Designing a minibinder against a Flammeovirga sorting domain protein

The target is a secretion system C-terminal sorting domain-containing protein from Flammeovirga, possibly just one domain of it.

Target sequence: MLLENNSTENLSIFSNWRIYPTLVQDTTTVYPPIIGELFKVEIHSVKNNILLYKSTHKGNTEINCKDWPEGIYKIHIRQGNHKFCFRFLIHLL

Starting binder sequence: QTLREELEELFRFLNENYFEFIARLARRLMRTPPSEDEIDILFYEVFLEMVKRGGFKVRDFPPARAERMIEEFLRQVLRARRKAQQQ

Here is the predicted structure of the unmutated complex.
């Protein structure tokens, strides 16, 4: 029951993908719904569209965001024919 | 509950429940329709305005008042942008 992801929470509910935390200091983690199936992760800063991360994984994936500037980011996940998009924020308190 | 945890909850709450409202409102209020990236940035700036004023939690946004409150934050963000553009 997956829909094309356009950054709404409804797609997150049906996809069982999870990004946590979404208010990030140093790291965040991608939790796939199924361990062992390949997926590609790309992350860019929205402000300047710079691609900061591109890799392929099979399981829970820790993303090191240390030294990334404060701002809003998008995680694009591709698994087979399915695409998901999530937002997270780097903001130092 | 820590300040960080409260802000995480607020960000998630706004993203899950009011992102599309903010998007529709921005398209209505802006003379030039914003791109998707501009909407993401506006959403972030609305959240940061709430952080800047301080003291806002998820419970401060009951359904009966949330849209009006969020619109006030967005209008503040848009006013600040227009002032910066005149410099």
């Amino acid at each position: 029951m997956l829909l094309e992801n356009n950054s709404t929470e409804n797609l997150s509910i049906f996809s069982n993908w999870r990004i946590y935390p979404t208010l990030v200091q140093d790291t965040t983690t991608v939790y796939p719904p199924i361990i062992g199936e390949l997926f590609k992760v790309e992350i860019h800063s929205v402000k300047n569209n710079i691609l900061l991360y591109k890799s392929t994984h099979k399981g829970n994936t820790e993303i090191n965001c240390k030294d990334w500037p404060e701002g809003i980011y998008k995680i694009h996940i591709r698994q087979g024919n399915h695409k998901f998009c999530f937002r997270f924020l780097i903001h130092l308190l | 509950q820590t300040l960080r945890e409260e802000l995480e909850e607020l960000f998630r709450f706004l993203n899950e429940n009011y992102f599309e409202f903010i998007a529709r409102l921005a398209r209505r209020l802006m003379r030039t329709p914003p791109s998707e990236d501009e909407i993401d940035i506006l959403f972030y700036e609305v959240f940061l305005e709430m952080v800047k004023r301080g003291g806002f939690k998820v419970r401060d946004f009951p359904p009966a008042r949330a849209e009006r409150m969020i619109e006030e934050f967005l209008r503040q963000v848009l006013r600040a942008r227009r002032k910066a553009q005149q410099q």

All structures and binding changes described here are computed, and none has been confirmed by measurement.

Does the binder variant p.Phe19Asp/p.Ile41Phe represent an improvement in binding? Prediction: No, a regression. In the starting design, Phe19 on the first helix lies against target Arg87, and Ile41 on the second meets target Val46. The variant yields no reliable bound structure, so neither substitution can be singled out. The starting design remains the running best.

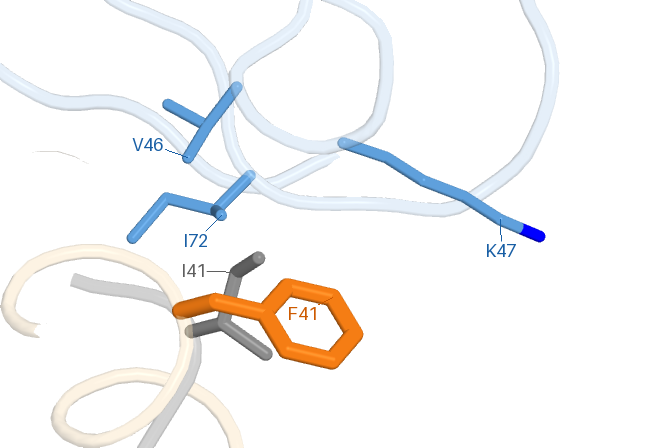
The binder's p.Ile41Phe is shown near target Val46, Lys47 and Ile72, with the old side chain gray, the new one orange and target residues blue. These views use one predicted model apiece and draw its polar contacts as dashes; the text goes by what most predictions agree on, which may be fewer bonds.

If the binder carried p.Thr32Lys/p.Phe47Ile, would its binding get stronger? Prediction: Yes, it would. Loop position 32 makes no lasting target contact either way, and the smaller Ile47, on the second helix, gives up the contact with target Leu89. Binder Leu48 leaves target His91, but binder Leu3 gains target Leu93, and binder Leu7 gains target Leu23 and His91. A closer fit of the first helix may explain the gain. Both substitutions are kept.

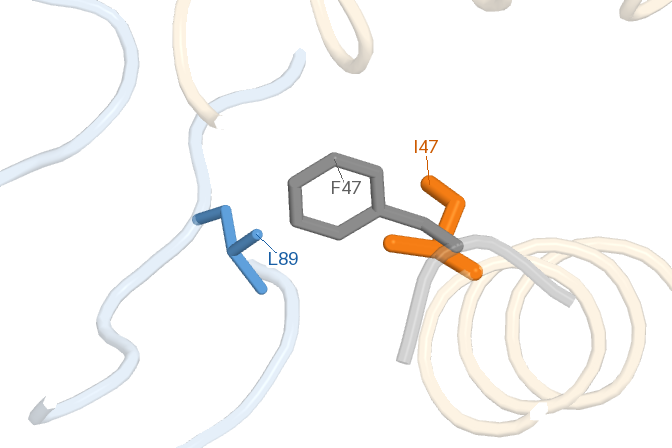
The binder's p.Phe47Ile is shown near target Leu89.

May I ask whether p.Glu8Gln is bad news for binding? Prediction: Yes, it's bad news. Glu8, on the first helix, hydrogen-bonds to target Thr22, including its backbone. The uncharged Gln8 still rests against target Pro21 and Leu23 but loses those bonds in this design, which probably accounts for the decline. Glu8 stays.

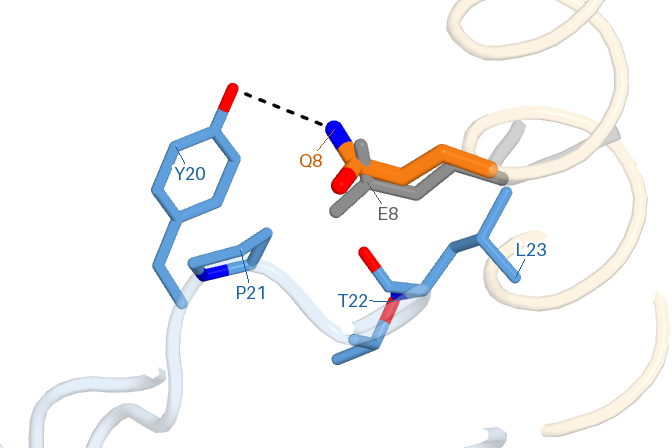
The binder's p.Glu8Gln is shown with target Tyr20, Pro21, Thr22 and Leu23.

Tell me plainly: does p.Asn15Asp help or harm binding? Prediction: It helps. Asn15, on the first helix, touches and hydrogen-bonds to target Arg87. Aspartate is nearly the same shape but negatively charged, and it forms a salt bridge with that arginine. Charge pairing is the likely benefit, and Asp15 joins the running best.

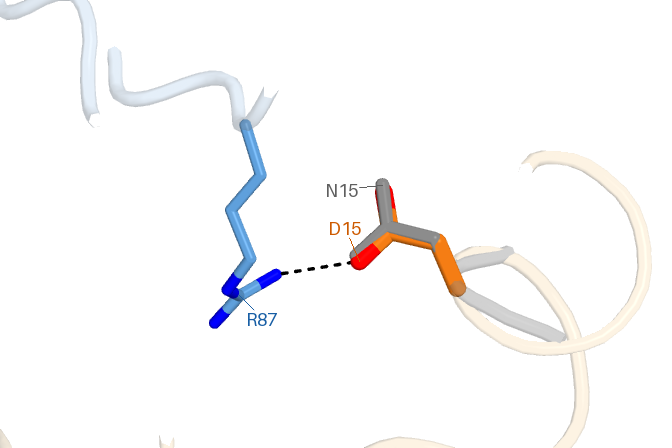
The binder's p.Asn15Asp is shown with target Arg87.

Is the p.Leu3Arg/p.Arg12Gln variant an improvement? Prediction: Yes, an improvement. On the first helix, Arg3 only grazes target Leu93, where Leu3 sat against it. Arg12 hardly reached target Tyr20 and Thr22, whereas Gln12 lies against Thr22 and hydrogen-bonds to it. That bond may contribute, though the substitutions are not separated. Both carry forward.

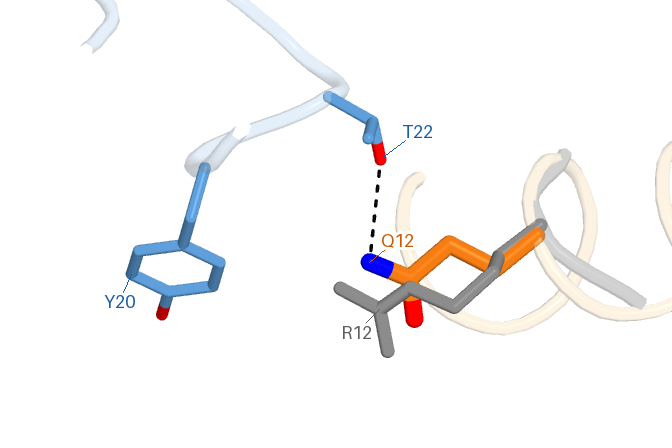
The binder's p.Arg12Gln is shown near target Tyr20 and Thr22.

With p.Leu7Gly/p.Glu8Gln/p.Ile47Phe, would binding get stronger? Prediction: Yes, it would get stronger. Gly7 surrenders most of leucine's contact with target Leu23, His91 and Leu93, while the restored Phe47 meets target Leu23 and Leu89. This time Gln8 keeps glutamate's hydrogen bonds to target Thr22 and the backbone of Thr22 and Leu23, and it nestles along target Tyr20 through Leu23. Binder Arg4 trades packing for a hydrogen bond to target Gln25.

Removing the leucine may let the helix settle differently, so a substitution that hurts alone can belong to a better combination. All three are kept.

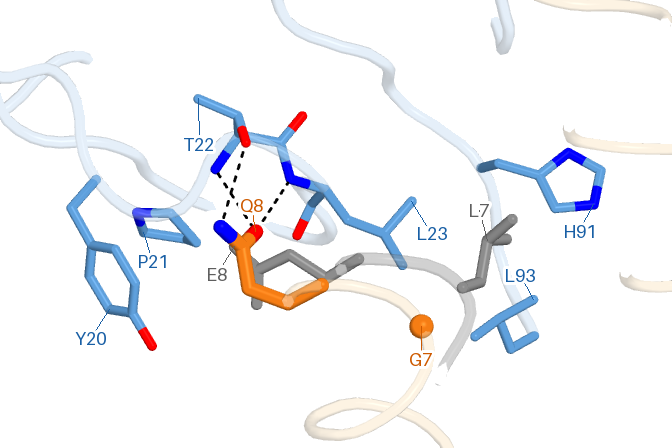
The binder's p.Glu8Gln and p.Leu7Gly are shown with target Tyr20 through Leu23, His91 and Leu93.

Might p.Asp15Tyr/p.Asp37Glu be bad news for binding? Prediction: Yes, very bad news. Tyr15 leans on target Arg87 and hydrogen-bonds to its backbone, but cannot form aspartate's salt bridge. Glu37, on the second helix, touches target Val46 as Asp37 did, while binder Ile41 and Tyr44 lose target Val46 and Ile72, respectively. The missing charge pair is a plausible cause. Neither substitution is kept.

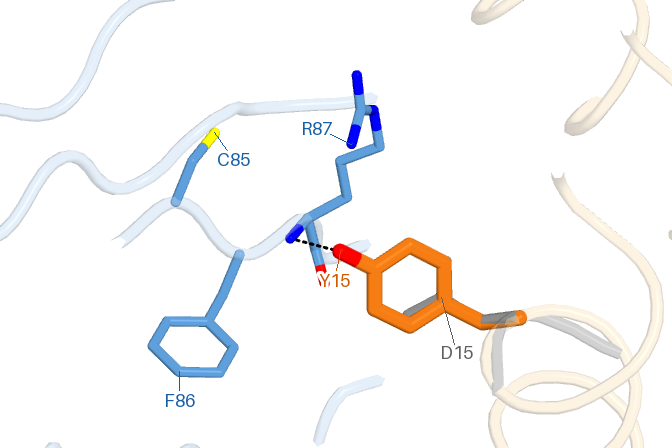
The binder's p.Asp15Tyr is shown with target Cys85, Phe86 and Arg87.

Put plainly, does p.Leu48Phe help or harm binding? Prediction: It harms it greatly. Both side chains at this second-helix position meet target His91, but with phenylalanine, binder Arg3 loses its packing on target Leu93 and binder Tyr44 loses target Gly71. The larger, rigid ring may disturb the surrounding fit. Leu48 stays.

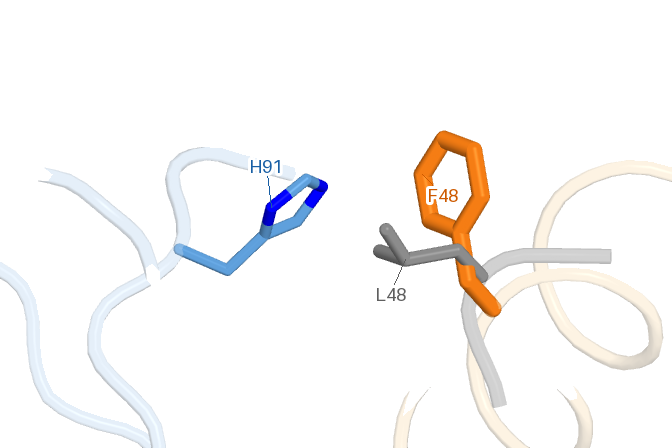
The binder's p.Leu48Phe is shown with target His91.

Does p.Gln8His/p.Tyr44Phe represent an improvement in binding? Prediction: No, a large regression. Gln8 had hydrogen-bonded to the target loop at Thr22 and Leu23, and Tyr44 had covered target Gly71, Ile72 and Leu89. No dependable complex emerges for the variant. Histidine may be unable to reproduce glutamine's bonds, but either substitution could be responsible, and both are dropped.

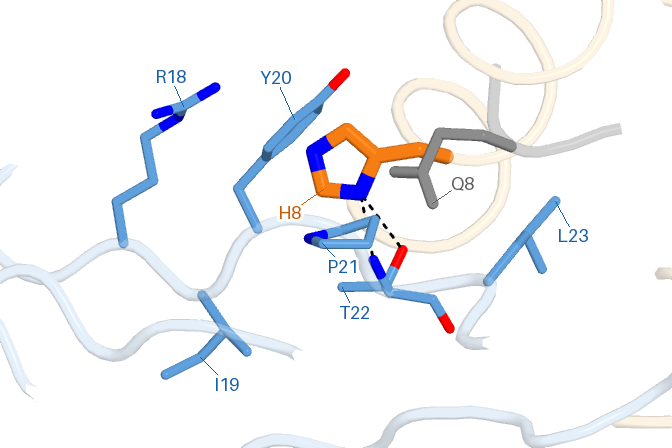
The binder's p.Gln8His is shown near target Arg18 through Leu23.

If the binder carried p.Phe19Ile/p.Leu48Met, would its binding strengthen? Prediction: No, it would weaken instead. Ile19 still meets target Arg87, and Met48 still meets target His91. Binder Phe43 gains target Ile72 and Arg87, but binder Arg3 loses its packing on target Leu93 and binder Arg4 its bond to target Gln25. Those losses at the start of the first helix may outweigh the gains. The running best stands.

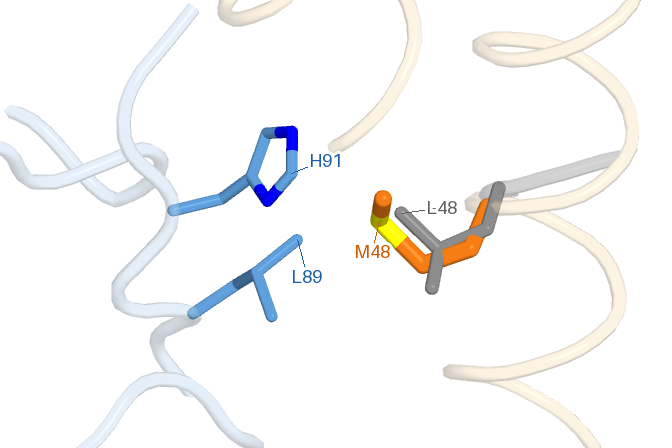
The binder's p.Leu48Met is shown near target Leu89 and His91.

Would you say p.Arg3Ser/p.Tyr44Phe is bad news for binding? Prediction: Yes, very bad news. The short Ser3 scarcely reaches target Leu93, and binder Arg4 loses its bond to target Gln25. Phe44 retains target Ile72 and Leu89 but loses Gly71. Phe44 has now appeared in two large declines, though never alone, so its share is uncertain. Neither substitution is kept.

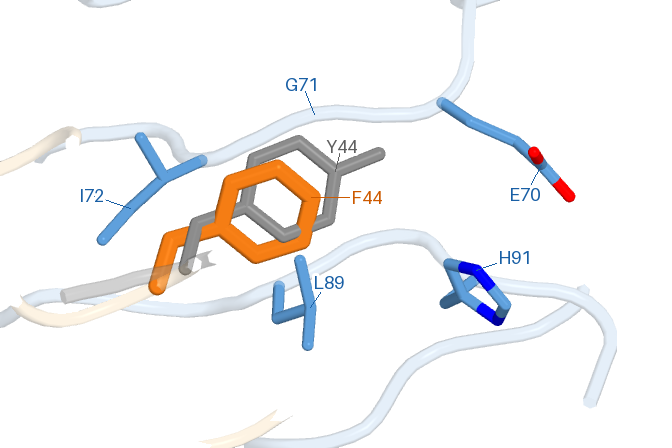
The binder's p.Tyr44Phe is shown near target Glu70, Gly71, Ile72, Leu89 and His91.

Tell me plainly: does p.Arg3Lys/p.Gln12Met/p.Phe19Asn help or harm binding? Prediction: It harms it greatly. Lys3 only brushes target Leu93, where Arg3 had come to rest. Position 12 has little target contact before or after. Asn19 replaces an aromatic ring against target Arg87 with a hydrogen bond. Reduced packing at positions 3 and 19 may be the cost, and all three substitutions are discarded.

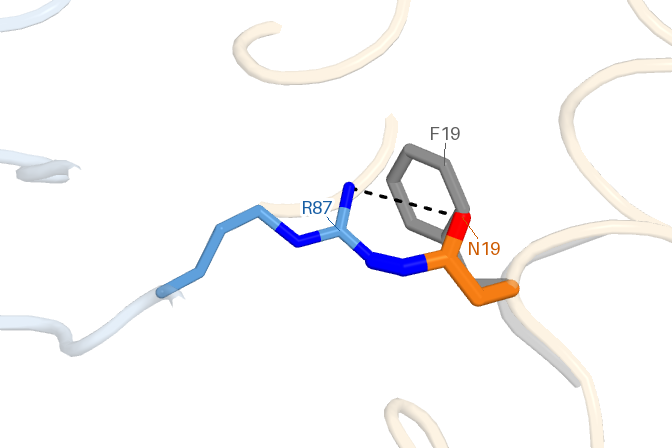
The binder's p.Phe19Asn is shown with target Arg87.

Does the p.Asp37Ala/p.Tyr44Ala variant improve binding? Prediction: Yes, an improvement. Ala37 hardly reaches target Val46, and Ala44 keeps only target Ile72 among tyrosine's partners. Binder Leu48 gains target Leu89, while binder Gln8 loses its packing on target Leu23. Less bulk may let the second helix seat better, or removing a charge beside the nonpolar valine may help. Evidently tyrosine's hydroxyl is not essential. This variant becomes the running best.

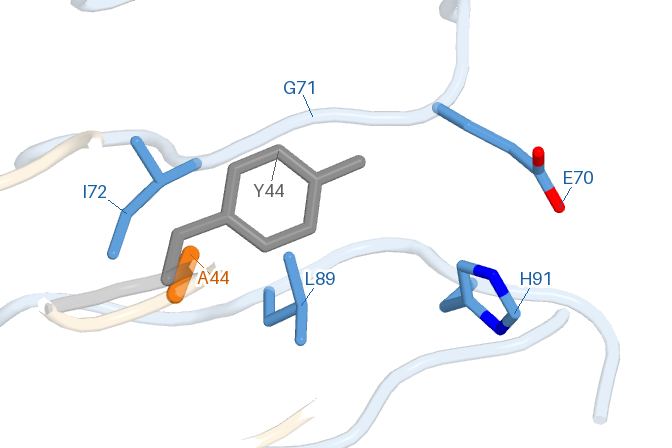
The binder's p.Tyr44Ala is shown near target Glu70, Gly71, Ile72, Leu89 and His91.

Would binding get stronger if the binder carried p.Arg4Gln? Prediction: No, it would stay about the same. Arg4 hydrogen-bonds to target Gln25 and the backbone of target Leu23 and His91. Gln4 keeps the Gln25 and His91 bonds, swaps the Leu23 bond for one to the backbone of target Leu93, and adds nearby packing. Hydrogen bonding seems to matter more here than charge. Arg4 stays.

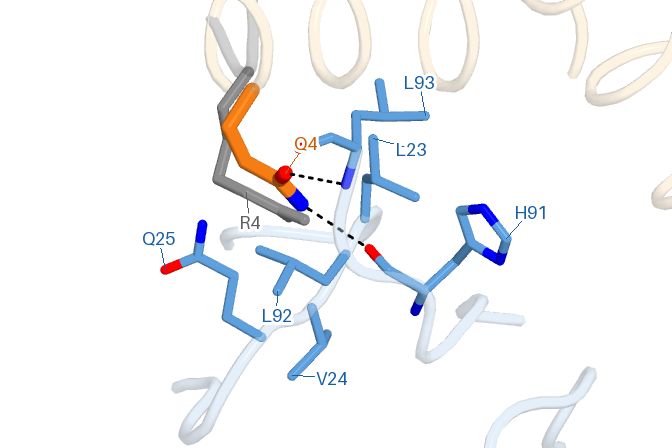
The binder's p.Arg4Gln is shown with target Leu23, Val24, Gln25, His91, Leu92 and Leu93.

May I ask whether p.Arg3His is bad news for binding? Prediction: No, neither good nor bad. Histidine lies against target Leu93 as arginine does, suggesting that its ring offers a comparable surface. Arg3 is retained.

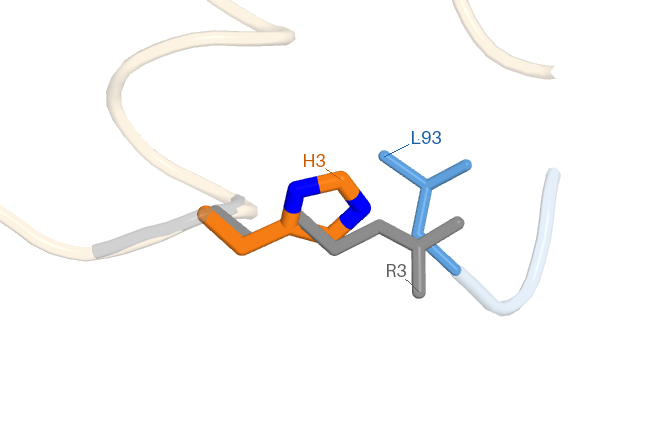
The binder's p.Arg3His is shown with target Leu93.

In plain terms, does p.Phe19Tyr/p.Ala37Arg help or harm binding? Prediction: Neither, really. Tyr19 preserves the ring against target Arg87. The long Arg37 reaches target Val46 and hydrogen-bonds to the backbone of target Val46 and Lys47, but binder Asp40 loses its salt bridge to target Arg87. Gain and loss may cancel, and the running best is unchanged.

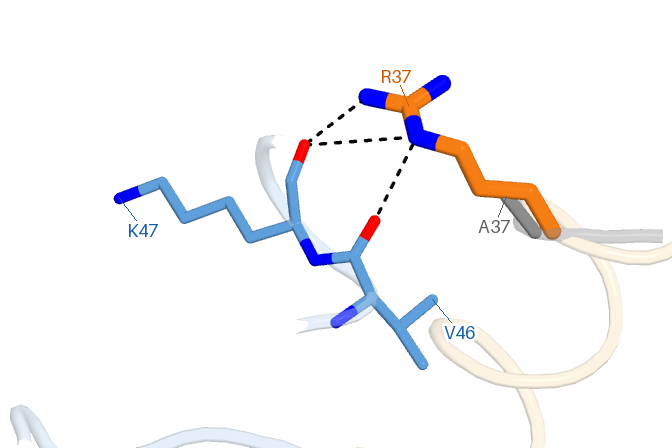
The binder's p.Ala37Arg is shown with target Val46 and Lys47.

Does p.Gln12Met/p.Lys52Val represent an improvement? Prediction: No, binding is neither better nor worse. Met12 settles against target Tyr20, which Gln12 only skimmed. On the second helix, Val52 grazes target Leu93 where Lys52 grazed target His91. Binder Gln8 also gains packing on target Thr22 and Leu23, yet the added contacts bring no evident benefit. Neither substitution is kept.

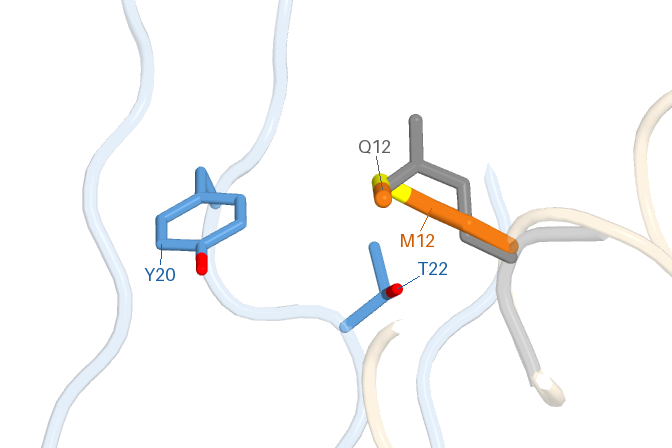
The binder's p.Gln12Met is shown near target Tyr20 and Thr22.

The best design overall is the p.Asp37Ala/p.Tyr44Ala variant, which also inherits p.Leu3Arg/p.Leu7Gly/p.Glu8Gln/p.Arg12Gln/p.Asn15Asp/p.Thr32Lys. It is predicted to bind far better than the starting design, and its interface is modelled with confidence.

Final binder sequence: QTRREEGQELFQFLDENYFEFIARLARRLMRKPPSEAEIDILFAEVFLEMVKRGGFKVRDFPPARAERMIEEFLRQVLRARRKAQQQ

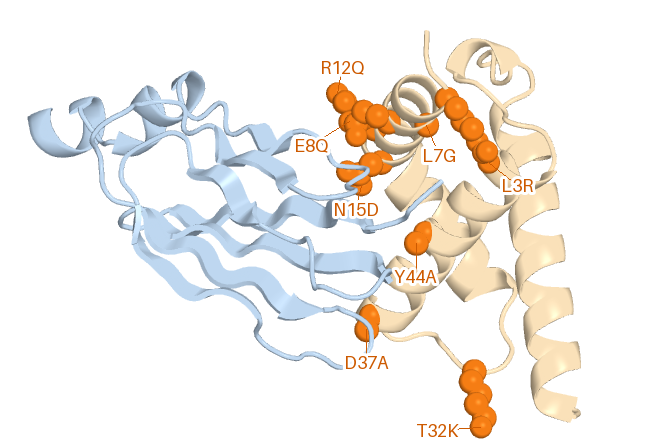
The final complex is shown with the target pale blue, the binder pale orange and side chains that differ from the start as orange spheres.

The predictions favor a binder with polar anchors around a nonpolar center. At one end, binder position 8 needs a side chain that hydrogen-bonds to the target loop at Thr22 and Leu23, as glutamine does alongside Gly7 and Phe47. Binder position 4 accepts arginine or glutamine to bond with target Gln25 and nearby backbone, and position 3 accepts arginine or histidine against target Leu93. At the other end, the predictions favor negative charge, with binder Asp15 and Asp40 pairing with target Arg87, and Asp40 also with target Lys74. An aromatic residue at binder position 19 suits the same arginine.

Between these anchors, binder Phe11, Phe47 and Leu48 gather around target Leu89, binder Ala44 meets target Ile72, and binder Ile41 meets target Val46. Small residues are favored at binder positions 7, 37 and 44 in the combinations tried, although 37 also tolerates arginine.

The clearest thing to avoid is phenylalanine at binder position 48. Variants with histidine at 8, tyrosine at 15, phenylalanine at 41 or 44, methionine at 48, serine or lysine at 3, or a nonaromatic residue at 19 are also predicted to bind worse, but each carries other substitutions, so those warnings are less certain.